The target was dihydroneopterin aldolase from Helicobacter.

Target sequence: MKSSVESNKYPESKESYEILLENLIIHAIIGILPSERKNPQRLAITLQATYHTPQNPKALSAISTNPANINQRSTLECENMRDDRSKQHESHKHFLDYALVRDTLVAHLQDSGYGLLEDALDGAIAMLKAAFPTITHITLTLKKPDILAPCCVGVRKSVAF

Starting minibinder sequence: SFEEEAKKIYKRFMKRLKKLLKRVEEGKTEPEIAYNVFKFLVKIYMKRIERLIEKYEKEKKKQ

All structures and effects were computed, not measured, with each effect resting on a structure prediction model's score for the interface.

The first variant carried p.Lys19Ala, in helix 1 of the binder. The lysine had formed a salt bridge with target Asp103 while lying near the like charge of target Arg102. Predicted affinity was essentially unchanged, so the starting design remained the incumbent. Alanine made no lasting contact, and the loss of an attraction may have been offset by relief from a repulsion.

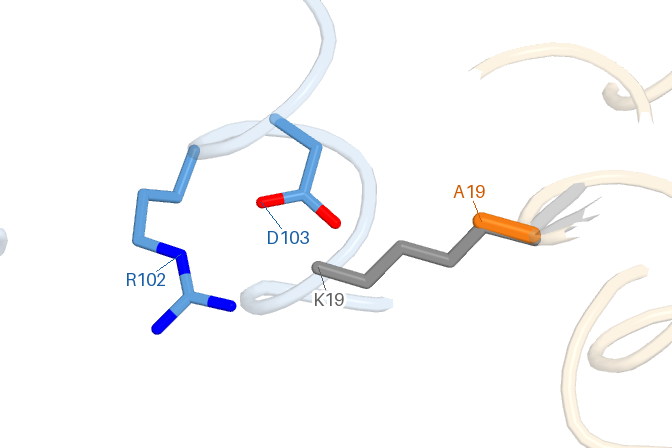
The site of p.Lys19Ala, with the old side chain in gray, the new one in orange, and target Arg102 and Asp103 in blue. In every panel, a dashed line is a polar contact in that particular model; the text counts only contacts that most of the models share.

In helix 2, p.Ile44Leu replaced an isoleucine that rested against target Ala107 and Asp111. Predicted affinity rose, and this variant became the incumbent. Leucine kept both contacts and also reached target His108. The two side chains are equal in size, but leucine branches farther from the backbone, which probably suited the shape of this patch.

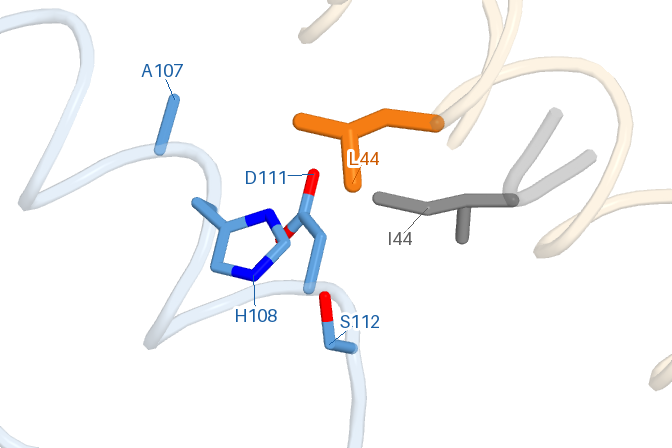
The mutation p.Ile44Leu beside target Ala107, His108, Asp111 and Ser112.

One turn back along that helix, p.Phe40Val removed an aromatic ring that lay against target Met127. The variant was superior by the score and was carried forward. Valine retained Met127 and added target Thr104, suggesting that a compact hydrophobic group let the helix settle more comfortably than the ring had.

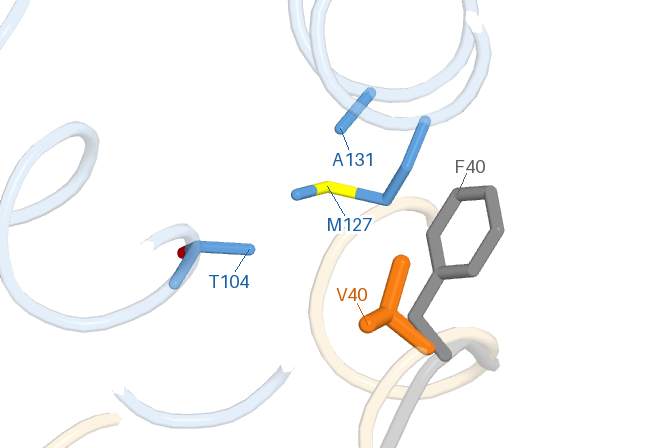
The mutation p.Phe40Val with target Thr104, Met127 and Ala131, the old binder superimposed on the new pose.

The variant p.Arg23Val/p.Glu30Phe/p.Ile33Ala/p.Arg48Tyr altered both helices and the loop between them. Binder Arg23 and Arg48 had formed salt bridges with target Asp97 and Asp111, respectively, while Glu30 hydrogen-bonded to target His94 and Ile33 leaned on target Phe132. Predicted affinity fell sharply, and the incumbent stayed. Both salt bridges and the His94 bond vanished, as did a hydrogen bond from binder Thr29 to Asp97, although Ala33 still met Phe132 and Tyr48 met Asp111. The accumulated polar losses were a plausible cause, but no single mutation could be blamed.

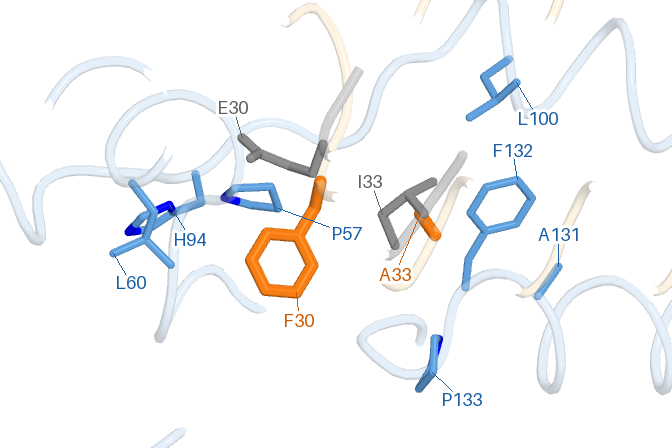
The mutations p.Ile33Ala and p.Glu30Phe among target residues including His94, Leu100 and Phe132.

Next came p.Arg16Leu/p.Leu41Asp/p.Leu44Trp/p.Arg48Lys. Both binder arginines had paired with target Asp111, and Arg16, in helix 1, also touched target Ala107 and hydrogen-bonded to target Gln110. Binder Leu41 grazed Ala107, while Leu44 covered target Ala107, His108 and Asp111. The variant was far inferior by the score and was dropped. Leu16 scarcely reached the target, Asp41 made no stable contact, Trp44 kept only Asp111, and Lys48 bonded to that residue's backbone. Elsewhere, contacts grew around target Ala130, Ala131 and Pro133, but binder Thr29 lost target Asp97 and Leu100, and binder Val37 lost target Thr104. A bulky ring, a new charge and missing salt bridges could each have contributed.

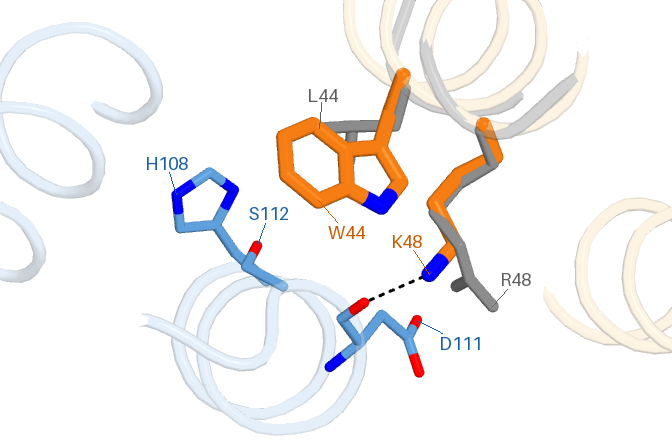
The mutations p.Leu44Trp and p.Arg48Lys with target His108, Asp111 and Ser112, the old binder superimposed on the new pose.

With p.Arg12Lys, a helix 1 arginine that lay against target Asp111 and formed a salt bridge with it became a lysine. The score hardly moved, leaving the incumbent in place. Lysine preserved the salt bridge, so the arginine's additional packing appeared to matter little.

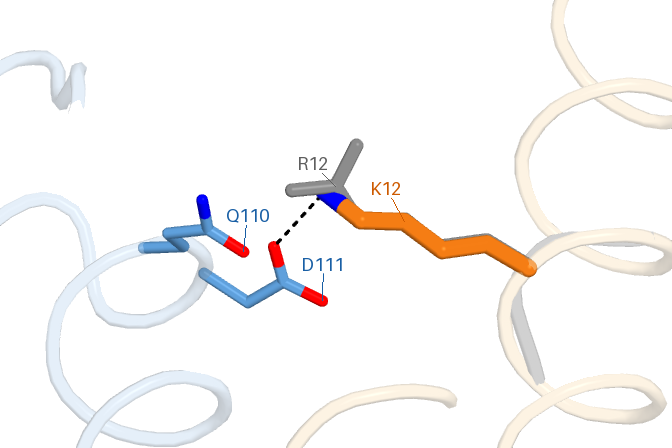
The mutation p.Arg12Lys near target Gln110 and Asp111.

The mutation p.Arg48Gln removed the charge from a helix 2 residue that both touched target Asp111 and formed an ion pair with it. Predicted affinity held level, and the mutation was not retained. Glutamine still rested against Asp111. The salt bridge seemed dispensable, perhaps because binder Arg12 and Arg16 already supplied positive charge to the same aspartate.

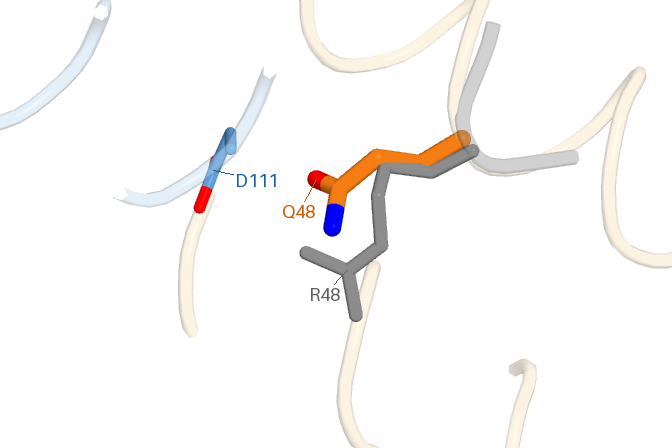
The mutation p.Arg48Gln next to target Asp111.

At the start of helix 2, p.Pro31Tyr replaced a proline with no persistent target contact. The variant was comparable by the score, and the incumbent stood. Tyrosine found no regular partner either, which probably explained why so different a side chain had so little effect.

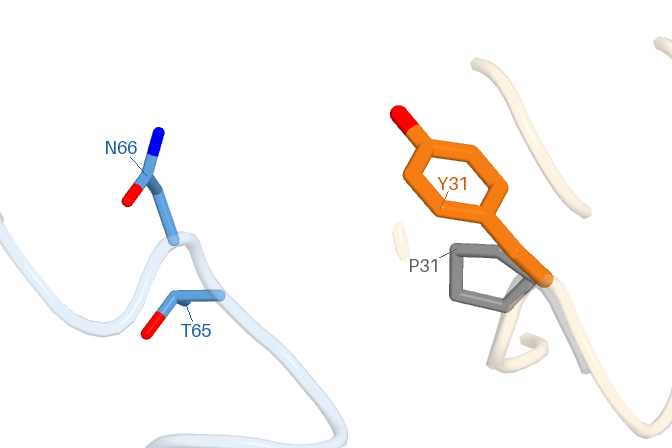
The mutation p.Pro31Tyr with target Thr65 and Asn66.

In p.Arg23Phe/p.Tyr45Phe/p.Arg48Gln/p.Glu57Lys, the arginines paired with target Asp97 and Asp111 were replaced along with two helix 2 residues that had no regular target contact. Predicted affinity fell steeply, and the variant was set aside. It could not be placed reliably on the target, so no new contacts could explain the result. Since p.Arg48Gln had been neutral alone, the cause presumably involved the other mutations or their combination.

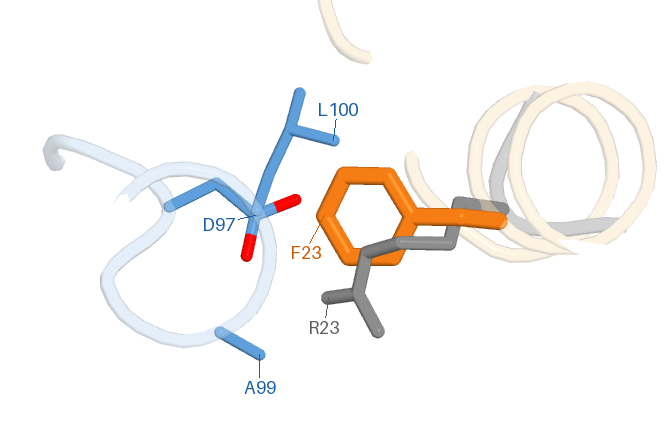
The mutation p.Arg23Phe with target Asp97, Ala99 and Leu100, the variant superimposed on the earlier design's pose.

Another variant combined p.Glu26Leu/p.Glu30Tyr/p.Leu44Glu/p.Arg48Tyr. Binder Glu26, in helix 1, had lacked a stable partner, whereas Glu30 bonded to target His94, Leu44 covered target Ala107, His108 and Asp111, and Arg48 paired with Asp111. By the score it was greatly inferior, and the incumbent was kept. The binder shifted: Glu44 hydrogen-bonded to His108, Tyr48 bonded to target Ser112, and Tyr30 brushed target Lys93, while Leu26 stayed unengaged. Hydrogen bonds from binder Arg16 to target Gln110 and from binder Asn36 to the backbone of target Ala131 disappeared. Placing a carboxylate where leucine had faced the acidic Asp111 may have been costly, although that mutation was not isolated.

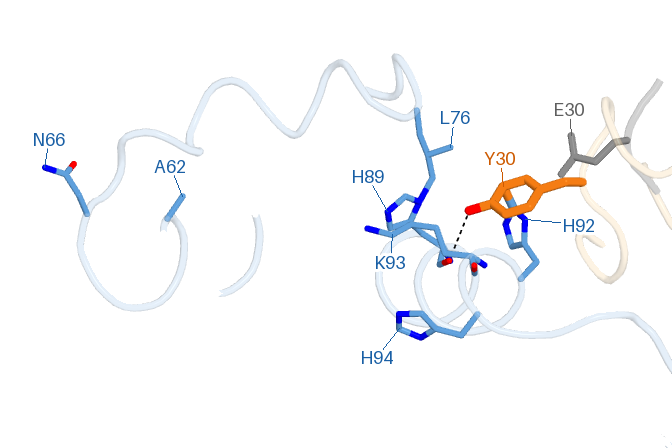
The mutation p.Glu30Tyr among target residues including His89, His92, Lys93 and His94.

The set p.Arg23Phe/p.Pro31Leu/p.Arg48Gln/p.Lys58Glu replaced the same two arginines, partners of target Asp97 and Asp111, plus two helix 2 residues without lasting contacts. A large fall in predicted affinity left the incumbent unchanged. In a shifted pose, Phe23 lay on target Leu100, Gln48 only grazed Asp111, and Leu31 and Glu58 found no partners. Binder Thr29 lost its bond to Asp97, and binder Val40 lost target Thr104. The ring's new contact apparently did not compensate for the wider disturbance.

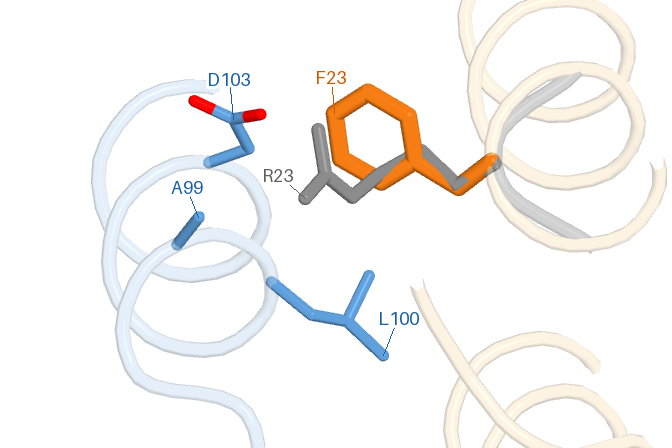
The mutation p.Arg23Phe with target Ala99, Leu100 and Asp103, the old binder superimposed on the new pose.

The variant p.Gly27Tyr/p.Val37Ile/p.Leu41Ile/p.Arg48Tyr changed an unengaged loop glycine and three helix 2 residues. Binder Val37 had nestled among target Leu100, Thr104 and Phe132, Leu41 had brushed target Ala107, and Arg48 had paired with target Asp111. It proved far inferior by the score and was discarded. No trustworthy pose emerged, leaving the cause uncertain. Crowding at position 37 was one possibility. The tyrosine at 48 was another, since all three variants containing it fared badly, though always with other mutations present.

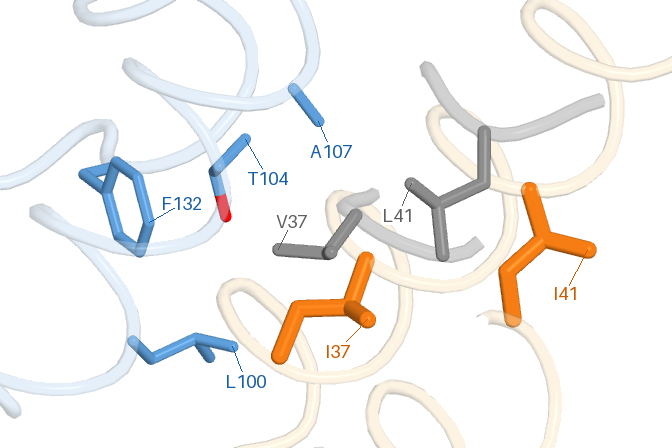
The mutations p.Val37Ile and p.Leu41Ile with target Leu100, Thr104, Ala107 and Phe132, the variant superimposed on the earlier design's pose.

The same loop glycine, which had no stable target contact, was changed alone in p.Gly27Asn. Predicted affinity stayed about the same, and the incumbent remained. Asparagine was equally unengaged, suggesting that the loop did not strictly need glycine's flexibility.

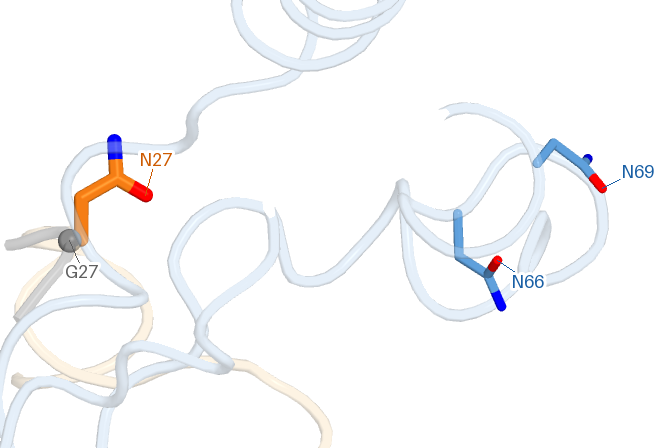
The mutation p.Gly27Asn with target Asn66 and Asn69.

Then came p.Arg23Phe/p.Glu30Thr/p.Leu41Tyr/p.Lys47Leu. Binder Arg23 had paired with target Asp97 and Glu30 had bonded to target His94, while Leu41 and Lys47, in helix 2, only skimmed target Ala107 and Ser112, respectively. Predicted affinity rose, and all four mutations entered the incumbent. Phe23 spread over target Asp97, Ala99 and Leu100, Thr30 met target Lys93, and Tyr41 and Leu47 settled against Ala107 and Ser112. Binder Asn36 gained a hydrogen bond to the backbone of target Ala130, while those from binder Arg16 to target Gln110 and binder Thr29 to Asp97 were lost.

Broader packing probably outweighed the polar losses, but the credit belonged to the whole set. The same p.Arg23Phe had appeared in two far inferior variants, so any benefit from that ring seemed to depend on the mutations accompanying it.

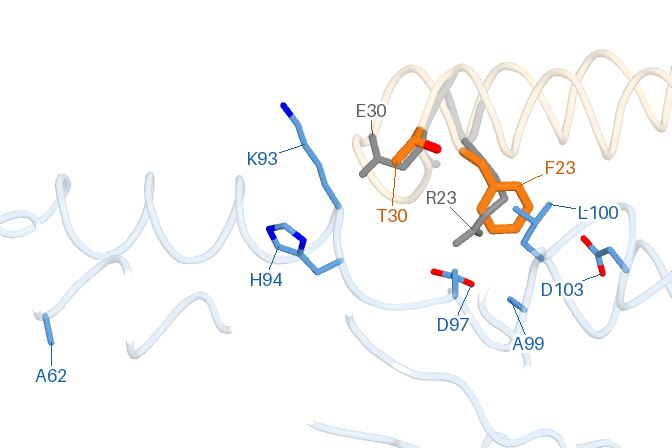
The mutations p.Arg23Phe and p.Glu30Thr among target residues including Lys93, His94, Asp97, Ala99 and Leu100.

Farther along helix 2, p.Arg51Trp replaced an arginine that hydrogen-bonded to the backbone of target Ser112. The variant was on a par with the incumbent and was not adopted. Tryptophan lay against target Ser112 and Gly113, while binder Arg48 lost its salt bridge to target Asp111. Added packing may have roughly balanced the polar contacts given up.

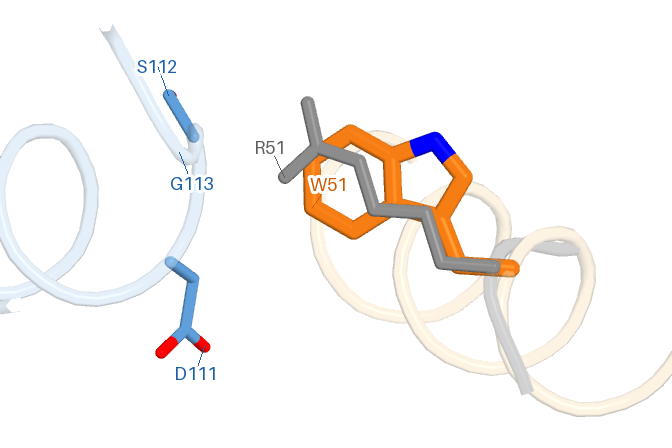
The mutation p.Arg51Trp beside target Asp111, Ser112 and Gly113.

At the end of helix 1, p.Glu26Gln neutralized a glutamate that had only glancing contact with target His89. There was no appreciable change in predicted affinity, and the incumbent was retained. Glutamine made no sustained contact, consistent with a peripheral position where charge counted for little.

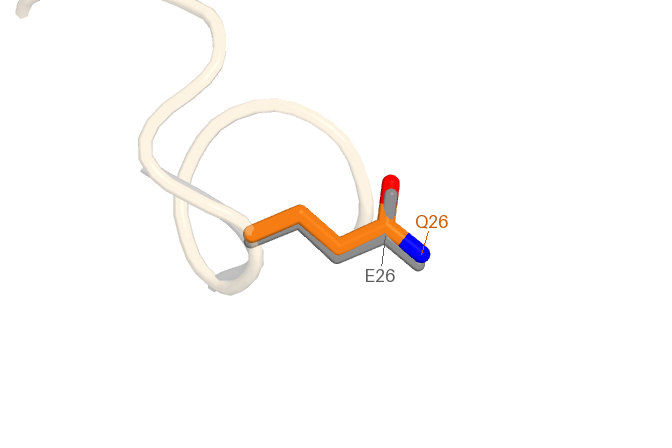
The mutation p.Glu26Gln, with no target residue near enough to be drawn.

The mutation p.Arg12Asn shortened a helix 1 side chain that, in this incumbent, hydrogen-bonded to target Gln110 and formed a salt bridge with target Asp111. The two designs were about equal by the score, so arginine stayed. Asparagine made only faint contact with Asp111. The lost interactions may have been worth little because water competes for such polar groups and other binder arginines remained nearby.

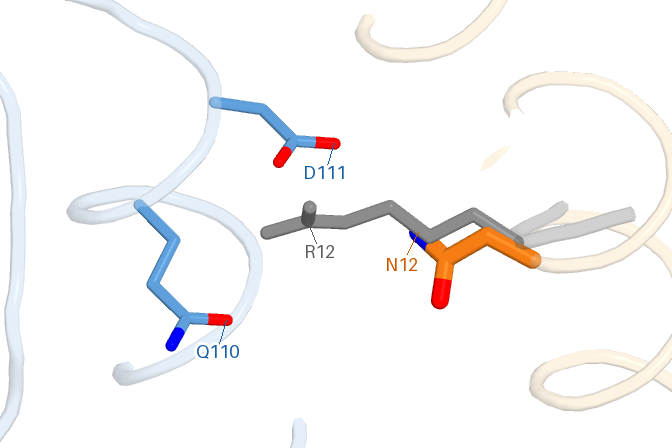
The mutation p.Arg12Asn near target Gln110 and Asp111.

In helix 2, p.Arg48Lys exchanged the arginine that touched and paired with target Asp111 for another basic residue. Predicted affinity was much the same, and the incumbent held. Lysine rested against Asp111 without a salt bridge, as glutamine had, again suggesting that this ion pair was optional.

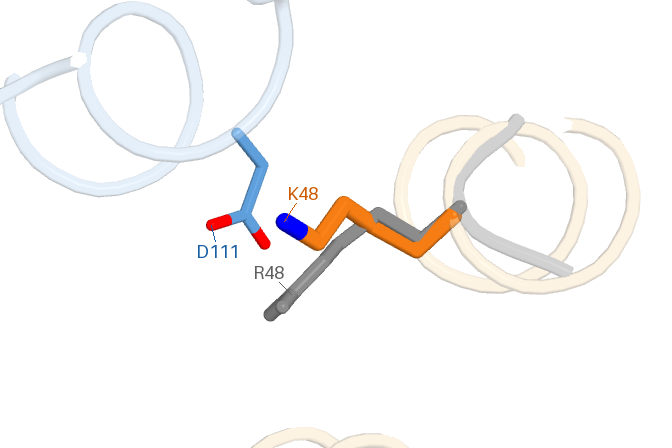
The mutation p.Arg48Lys next to target Asp111.

The best design overall carried p.Arg23Phe/p.Glu30Thr/p.Phe40Val/p.Leu41Tyr/p.Ile44Leu/p.Lys47Leu. It was far superior to the starting design by the score, and its interface was predicted with confidence.

Final sequence: SFEEEAKKIYKRFMKRLKKLLKFVEEGKTTPEIAYNVFKVYVKLYMLRIERLIEKYEKEKKKQ

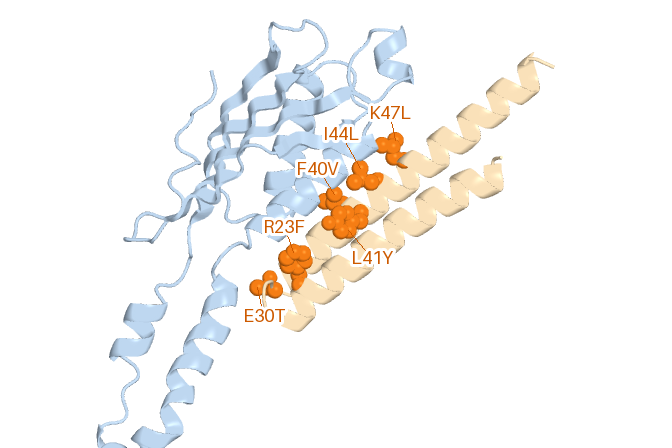
The whole final complex, with the target in pale blue, the binder in pale orange, and side chains that differ from the start as orange spheres.

Against this target, the predictions favored a closely fitted, largely hydrophobic face on binder helix 2. The clearest evidence supported leucine at 44, against target Ala107, His108 and Asp111, and a compact valine at 40, against target Thr104 and Met127. Binder Ile33 and Val37 extended that face to target Phe132, and binder Asn36 bonded to the backbone of target Ala130 and Ala131, though none of these three was tested alone. Phenylalanine at 23, threonine at 30, tyrosine at 41 and leucine at 47 were favored as a group, with packing that stretched from target Lys93 to Ser112.

The charged border was more forgiving. Binder Arg12, Arg16 and Arg48 surrounded target Asp111, yet the charge at 12 or 48 could be removed singly with little predicted effect, as could that at 19 or 51. Arg16 was never changed alone, and positions 26, 27 and 31 tolerated the single mutations tried. The predictions disfavored combinations that put tryptophan or glutamate at 44, put tyrosine at 48, or removed the arginines at 23 and 48 together. What they favored most consistently was a nonpolar side chain sized to fit its patch of the target.